Scientist: Which surface does the binder cover? The target is a TetR family transcriptional regulator, and the binder is a nanobody.

Target: MSQEARKLPYGDGRDALLAAVLDVVAEKGLRGATYRSVATRAGVNHALVTHHFGSMEGLLAATMEWSVQRSIEETGLSGIADFDGNFADTLIATVSAEPELQLFQFEMILESRRNPRIREMVERLYANYVSTVEEALARRGLDTRNEASLAIFAALDGLMLQFLTISDPDRIRAAVIQVGRLISALEATNGTAHNPPACDDSLGYDHGRTAQRDDRGP

Starting nanobody: QVQLVESGGGSVQAGGSLRLSCVASGDNLNFKAMGWFRQAPGKEREGVAALITRDGKTYYADSVKGRFTVSLDNAKNTVYLQMNSLKPEDTALYYCAASYFRFYKPLAPEKYSYWGQGTQVTVSA

Backbone model:
Amino acid sequence: MSQEARKLPYGDGRDALLAAVLDVVAEKGLRGATYRSVATRAGVNHALVTHHFGSMEGLLAATMEWSVQRSIEETGLSGIADFDGNFADTLIATVSAEPELQLFQFEMILESRRNPRIREMVERLYANYVSTVEEALARRGLDTRNEASLAIFAALDGLMLQFLTISDPDRIRAAVIQVGRLISALEATNGTAHNPPACDDSLGYDHGRTAQRDDRGP
Amino acid sequence: QVQLVESGGGSVQAGGSLRLSCVASGDNLNFKAMGWFRQAPGKEREGVAALITRDGKTYYADSVKGRFTVSLDNAKNTVYLQMNSLKPEDTALYYCAASYFRFYKPLAPEKYSYWGQGTQVTVSA
Repeated sequence: MSQEARKLPYGDGRDALLAAVLDVVAEKGLRGATYRSVATRAGVNHALVTHHFGSMEGLLAATMEWSVQRSIEETGLSGIADFDGNFADTLIATVSAEPELQLFQFEMILESRRNPRIREMVERLYANYVSTVEEALARRGLDTRNEASLAIFAALDGLMLQFLTISDPDRIRAAVIQVGRLISALEATNGTAHNPPACDDSLGYDHGRTAQRDDRGP
Repeated sequence: QVQLVESGGGSVQAGGSLRLSCVASGDNLNFKAMGWFRQAPGKEREGVAALITRDGKTYYADSVKGRFTVSLDNAKNTVYLQMNSLKPEDTALYYCAASYFRFYKPLAPEKYSYWGQGTQVTVSA
């Protein structure tokens, strides 16, 4: 971890382009993200967009993928199952520190209604959030179905949208804590000696989803 | 493309002061976070002080709070670390670092992609 500089001066145009996308979208909206505007903001030749990402669509996809992974890491979403006030504080503080990152994701989600390629990308990358929640709960011994993990993530995601736009921070923090209480209620229900389903099982548990966690993250 | 160059290190007796400078140069200097880190022999690199360039908010390790001050001169693309009341345990190689991103814990070294080569600070008892 604590190696020297990760890549001394060479090769840093990629990070500059990712940061520029966040800045441009924050200032001008998603429609303002063009080869020219992003390259100018990053201080690089626009040919680097094609070199690193193939296209503006490729750059947006890379930015979305990077931003989701960064959100997971910075918020400590993997620790959601520990549910003390520390998680709520960390989540709020992280989103407050770089709101452009979450706002970019919301812009991409809204655009997915009219752009099928963006929809496919958003859908795939949002599954990473849900898998992270599912894995965190599994480490606590709580076996949730994918739909429950989706619901939990969706509640947090929606609270962060409200936090960044219209709602009082203290009310949002309290609501995040209530999500933790709902998870504890699931634990109490599962902790009663409910029988394993006899059957069938579908084996929803052997979803290959988690096996594709790339180590190429940001 | 981007270089960070530290200067101002040296030897000083306990209780003394030093001022470190880190000059940034290159094509894109729109960093959102800049900070100072240090590494003593046999120890992991640790955050000392950092600032967020847009609003000037600063962060300090508990061990240096009240003694060290980080500041930025945008006109010179230079970040400073004023170190007062120096102690022998402040002896370390001090690094400047920068990031195009902001983050919740700006004293975490793993969040920075751009680093200087370091300047030695030695504080004798």

Colleague: A mostly helical surface. Numbering each chain sequentially, the binder's CDR3 lies across the target's Asp15, Ala19, Trp66 and Arg70, reaching Thr90 and Ala97. CDR1 meets target Asp23 and Ala42, and CDR2 approaches Glu100. All structures and binding changes here are computed, not measured.

Scientist: What does R54Q+F101L do, in CDR2 and CDR3?

Colleague: It brings a large predicted loss, with no reliable pose. Binder Arg54 forms a salt bridge with target Glu100, which neutral glutamine cannot do. Binder Phe101 packs against the target's Asp15, Leu18, Ala19, Trp66 and Arg70, and leucine offers less surface. Either replacement could be responsible.

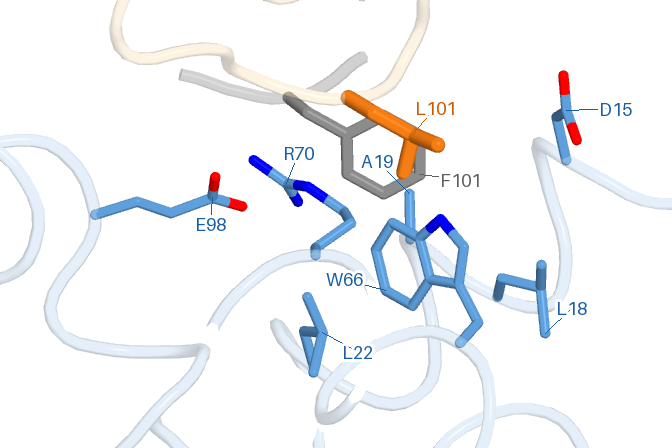
F101L near target Ala19, Trp66 and Arg70, with the old side chain gray, the new one orange and target residues blue. Each close-up shows one of several predicted models, with close polar atoms joined by dashes; the description keeps to bonds found in a majority of the models.

Scientist: And F101P alone?

Colleague: It is predicted to be severely damaging, and the binder has no convincing placement. Proline removes the aromatic ring and constrains the backbone, so both packing and loop shape may suffer.

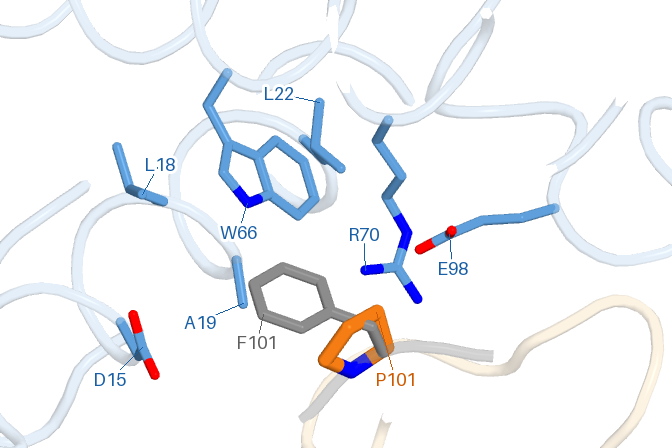
F101P laid onto the earlier pose, near target Leu18, Trp66 and Arg70.

Scientist: How about D27S+R102V, in CDR1 and CDR3?

Colleague: The calculation favors it, making this the best design so far. Binder Ser27 only grazes target Gly43, as aspartate did. Binder Val102 gives up arginine's salt bridge to target Glu100 and its hydrogen bond to the Ala97 backbone. It still packs on Ala97, and its own backbone now bonds to Glu98 as well as Arg70. A shorter side chain may fit better, though Ser27 could also contribute.

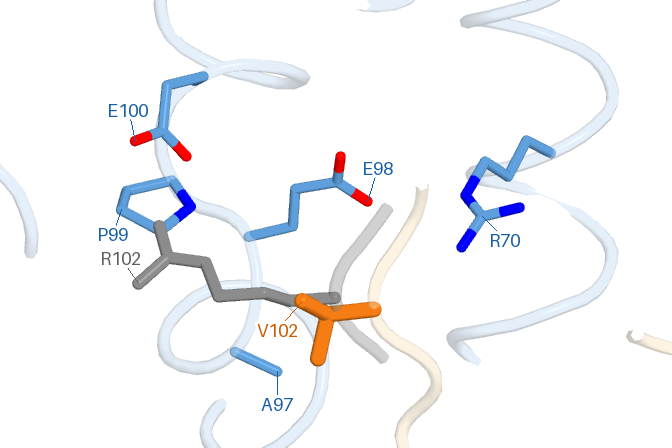
R102V among target Arg70, Ala97, Glu98 and Glu100.

Scientist: On that design, what about F101L+F103Y in CDR3?

Colleague: The pair is computed to be highly unfavorable and yields no dependable pose. Leucine again replaces the ring lying against target Trp66, while tyrosine adds a hydroxyl to binder Phe103, which rests on target Arg70. Their effects can't be separated.

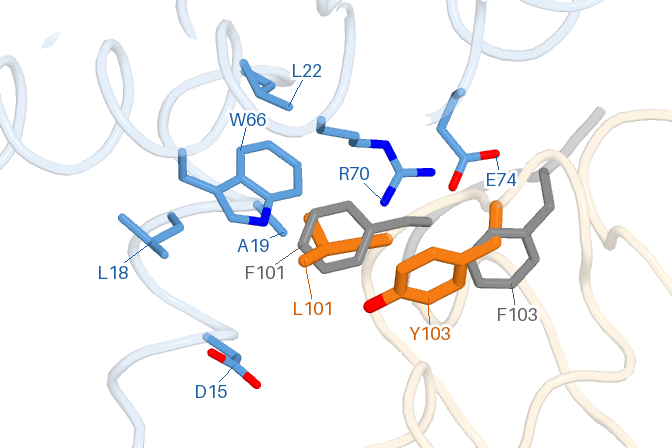
F101L+F103Y near target Trp66, Arg70 and Glu74.

Scientist: What happens with F101K?

Colleague: A large predicted loss, with no credible complex. Lysine could in principle pair with target Asp15 or Glu98, but a flexible, charged chain is probably a poor substitute for a flat ring against Ala19 and Trp66.

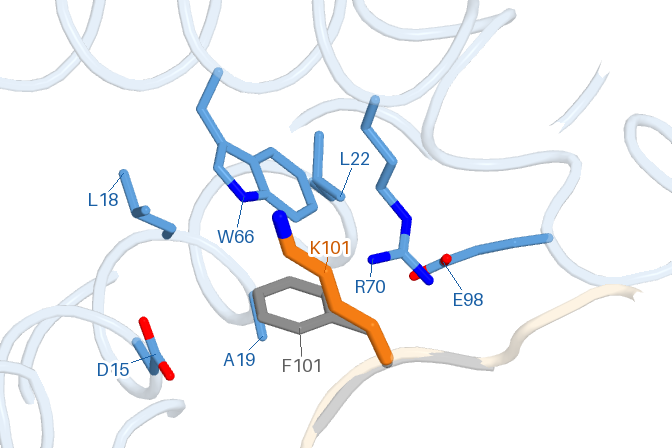
F101K overlaid on the earlier pose, near target Asp15, Trp66 and Glu98.

Scientist: And next door, Y100I?

Colleague: The calculation strongly disfavors it and finds no trustworthy pose. Binder Tyr100 lies over the target's Asp15, Ala16 and Ala19. Those small alanines leave room for a ring to rest along the helix, which branched isoleucine presumably cannot imitate.

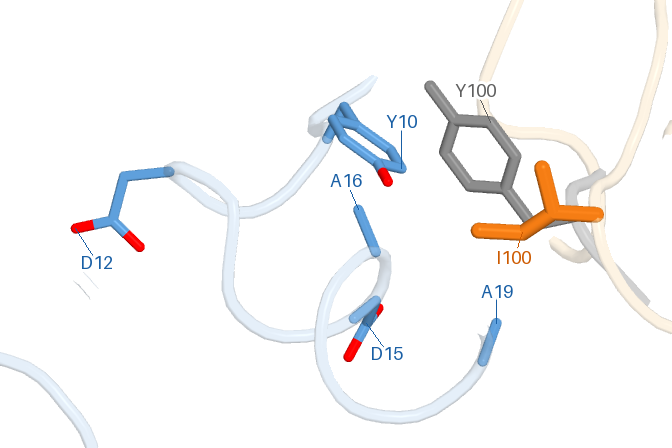
Y100I beside target Asp15, Ala16 and Ala19.

Scientist: What about K32Y+Y100M+Y104D, spanning CDR1 and CDR3?

Colleague: This variant is predicted to be very damaging, and its placement is uncertain. It removes binder Lys32's salt bridges to target Asp23 and Glu98, along with the Tyr100 ring. It also puts a negative charge where binder Tyr104 packs on target Thr90, Ala93 and Thr94. Any of these could hurt.

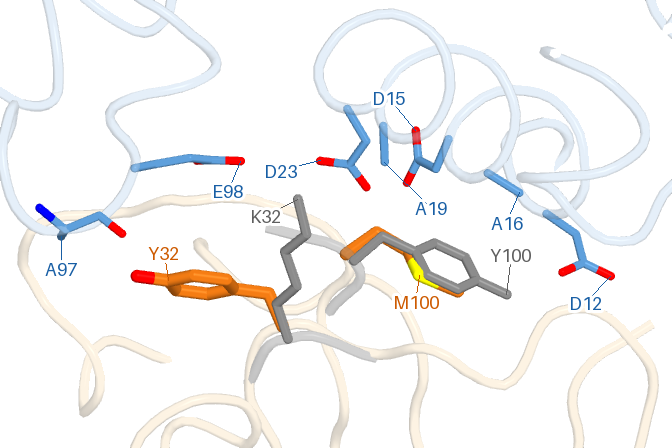
K32Y and Y100M superimposed on the earlier pose, near target Ala19, Asp23 and Glu98.

Scientist: How does V102G fare in CDR3?

Colleague: It gives a large predicted gain and becomes the best design so far. Binder Gly102 keeps the backbone hydrogen bond to target Arg70, though the bond to Glu98 and the packing on Ala97 go, as does binder Tyr104's backbone bond to target Glu74. Meanwhile, binder Lys32 gains packing on target Glu98 and a salt bridge to Glu100. Removing the side chain may let the loops settle closer to that acidic patch.

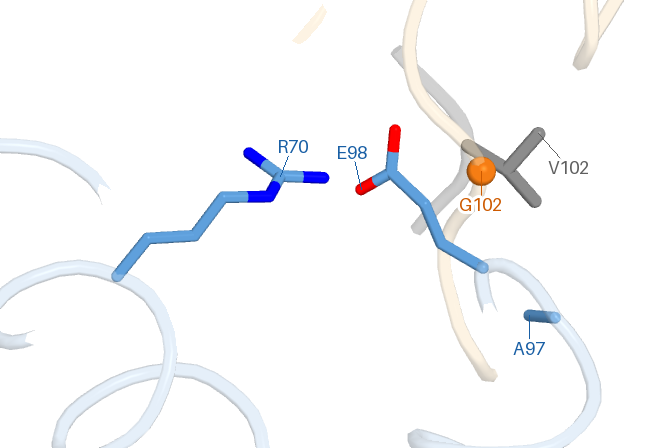
V102G beside target Arg70, Ala97 and Glu98.

Scientist: With glycine in place, what does R54T+D55N do in CDR2?

Colleague: It is predicted to be tolerated, with essentially no change, so it isn't kept. The pose shifts. Binder Thr54 lacks arginine's salt bridge to target Glu100, but keeps the packing on Pro99, rests on Ala97 and hydrogen-bonds to its backbone. Binder Asn55 brushes target Ser96 and Ala97, where aspartate had no stable contact. The gains and losses seem to cancel.

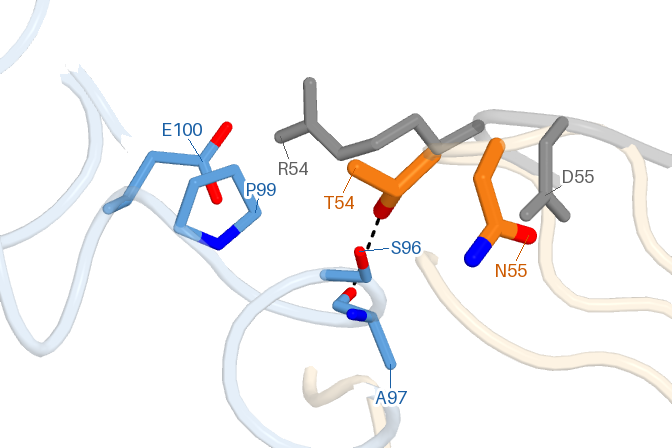
R54T+D55N near target Ser96, Ala97, Pro99 and Glu100.

Scientist: And R54T+D55N+K57A, all in CDR2?

Colleague: That is computed to be favorable, and all three replacements enter the best design so far. Binder Thr54 sits as in the previous variant, while Asn55 now hydrogen-bonds to the backbone of target Ser96. K57A is the only difference between the two variants, yet neither lysine nor alanine there makes lasting contact with the target. Its effect appears indirect, perhaps through the loop's position.

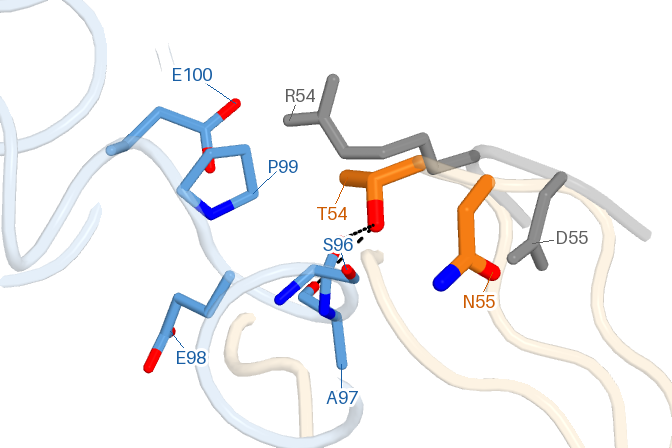
R54T and D55N alongside target Ser96, Ala97 and Pro99.

Scientist: What about F101L+Y114F in CDR3?

Colleague: The predicted loss is large. Binder Leu101 still packs on target Ala19, Trp66 and Arg70, but no longer reaches Asp15 or Glu98. Binder Phe114 rests on target Asp12 just as tyrosine did. That points toward leucine spanning too little of the site, although the missing hydroxyl at 114 may matter too.

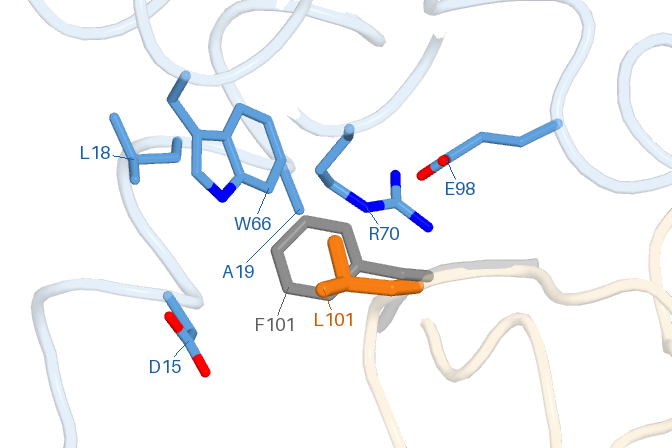
F101L among target Asp15, Ala19, Trp66, Arg70 and Glu98.

Scientist: How does S27D+T54K+N55D compare, in CDR1 and CDR2?

Colleague: It is disfavored by the calculation. Binder Asp27 still packs on target Gly43 but loses the hydrogen bond that serine now makes to its backbone. Binder Lys54 bonds to the target's Ser96 backbone, giving up threonine's hold on Ala97 and Pro99. Binder Asp55 drops out of contact, and Ile52 leaves target Ala97. Short, neutral hydrogen-bond donors seem better suited to these backbone sites, though no single replacement is isolated.

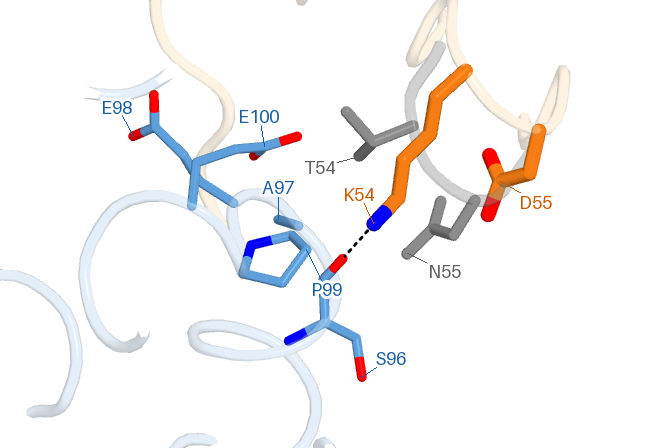
T54K and N55D near target Ser96, Ala97 and Pro99.

Scientist: And S113Y in CDR3?

Colleague: It is computed to be about neutral and isn't carried forward. Binder Ser113 only skims target Asp12 and Asp15, whereas tyrosine packs on Leu8, Tyr10 and Asp15. Binder Tyr100 and Tyr114 also gain contact with target Asp15. However, binder Gly102 loses its backbone bond to target Glu98, which is present in the best design so far, and that may offset the added packing.

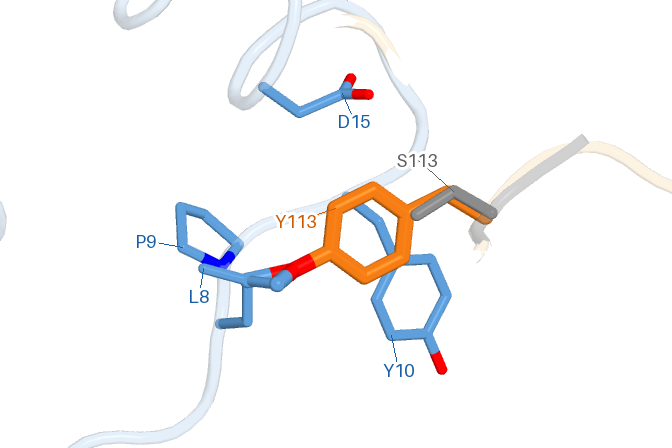
S113Y beside target Leu8, Tyr10 and Asp15.

Scientist: What does F101P+F103L+Y104R do to CDR3?

Colleague: It is predicted to be highly damaging, leaving no well-defined pose. The binder loses the aromatic rings of Phe101 against target Trp66, the lightly engaged Phe103 near Arg70, and Tyr104 on Thr90 and Ala93. F101P alone already gave a large predicted loss, so this says little about the other replacements.

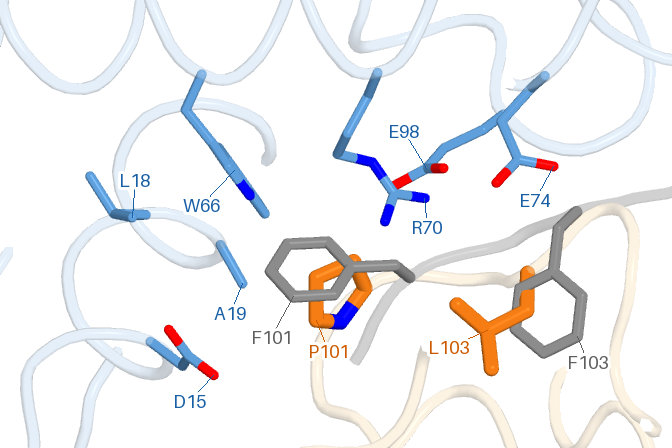
F101P and F103L near target Trp66, Arg70 and Glu74.

Scientist: And G102Q+S113N, in the same loop?

Colleague: The calculation strongly disfavors it. The pose shifts, and binder Gln102 keeps the backbone bond to target Arg70 but trades the one to Glu98 for packing there and a bond to the Ala97 backbone. Binder Lys32 loses its salt bridges to target Glu98 and Glu100, and Ser27 stops packing on Gly43. Binder Asn113 remains marginal, near target Asp15. Crowding at 102 would fit the earlier variants, though Asn113 may share the blame.

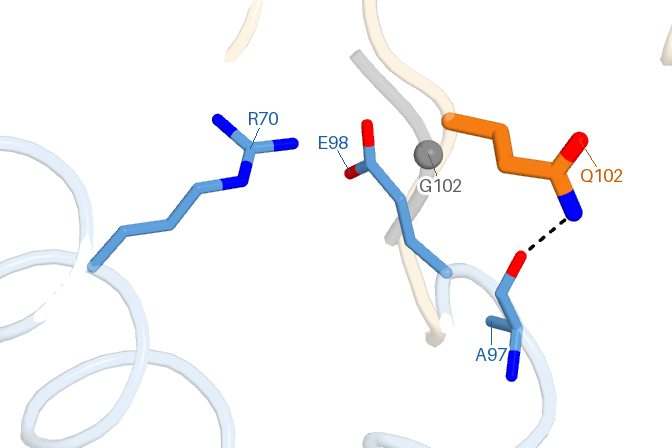
G102Q beside target Arg70, Ala97 and Glu98.

Scientist: Which design comes out best overall?

Colleague: The one carrying D27S+R54T+D55N+K57A+R102G, with a large predicted gain over the start and a confidently modelled interface.

Final nanobody: QVQLVESGGGSVQAGGSLRLSCVASGSNLNFKAMGWFRQAPGKEREGVAALITTNGATYYADSVKGRFTVSLDNAKNTVYLQMNSLKPEDTALYYCAASYFGFYKPLAPEKYSYWGQGTQVTVSA

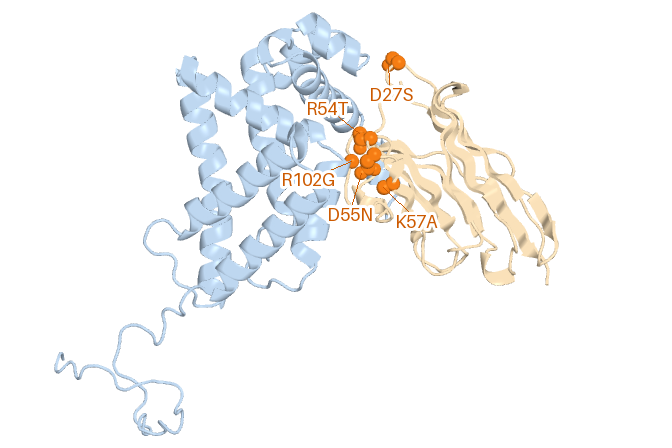
The whole final complex, with the target pale blue, the binder pale orange and side chains that differ from the start as orange spheres.

Scientist: So what does this target want from a binder?

Colleague: The predictions favor aromatic rings in CDR3: Tyr100 over the target's Ala16 and Ala19, and Phe101 against Trp66 and Arg70. Beside them they favor glycine at 102, bonding through its backbone, with binder Lys32 reaching target Asp23, Glu98 and Glu100. Small, neutral polar residues at binder positions 27, 54 and 55 suit the target backbone at Gly43, Ala97 and Ser96, with the CDR2 pair helping when Ala57 accompanies it. Binder Tyr104 on target Thr90 and Ala93, and Lys111 paired with Glu74, support the interface, though neither is tested alone.

The predictions argue against giving up the rings at 100 and 101, adding bulk at 102, or putting charges at 27, 54 and 55 together. Extra packing at 113 brings no predicted benefit.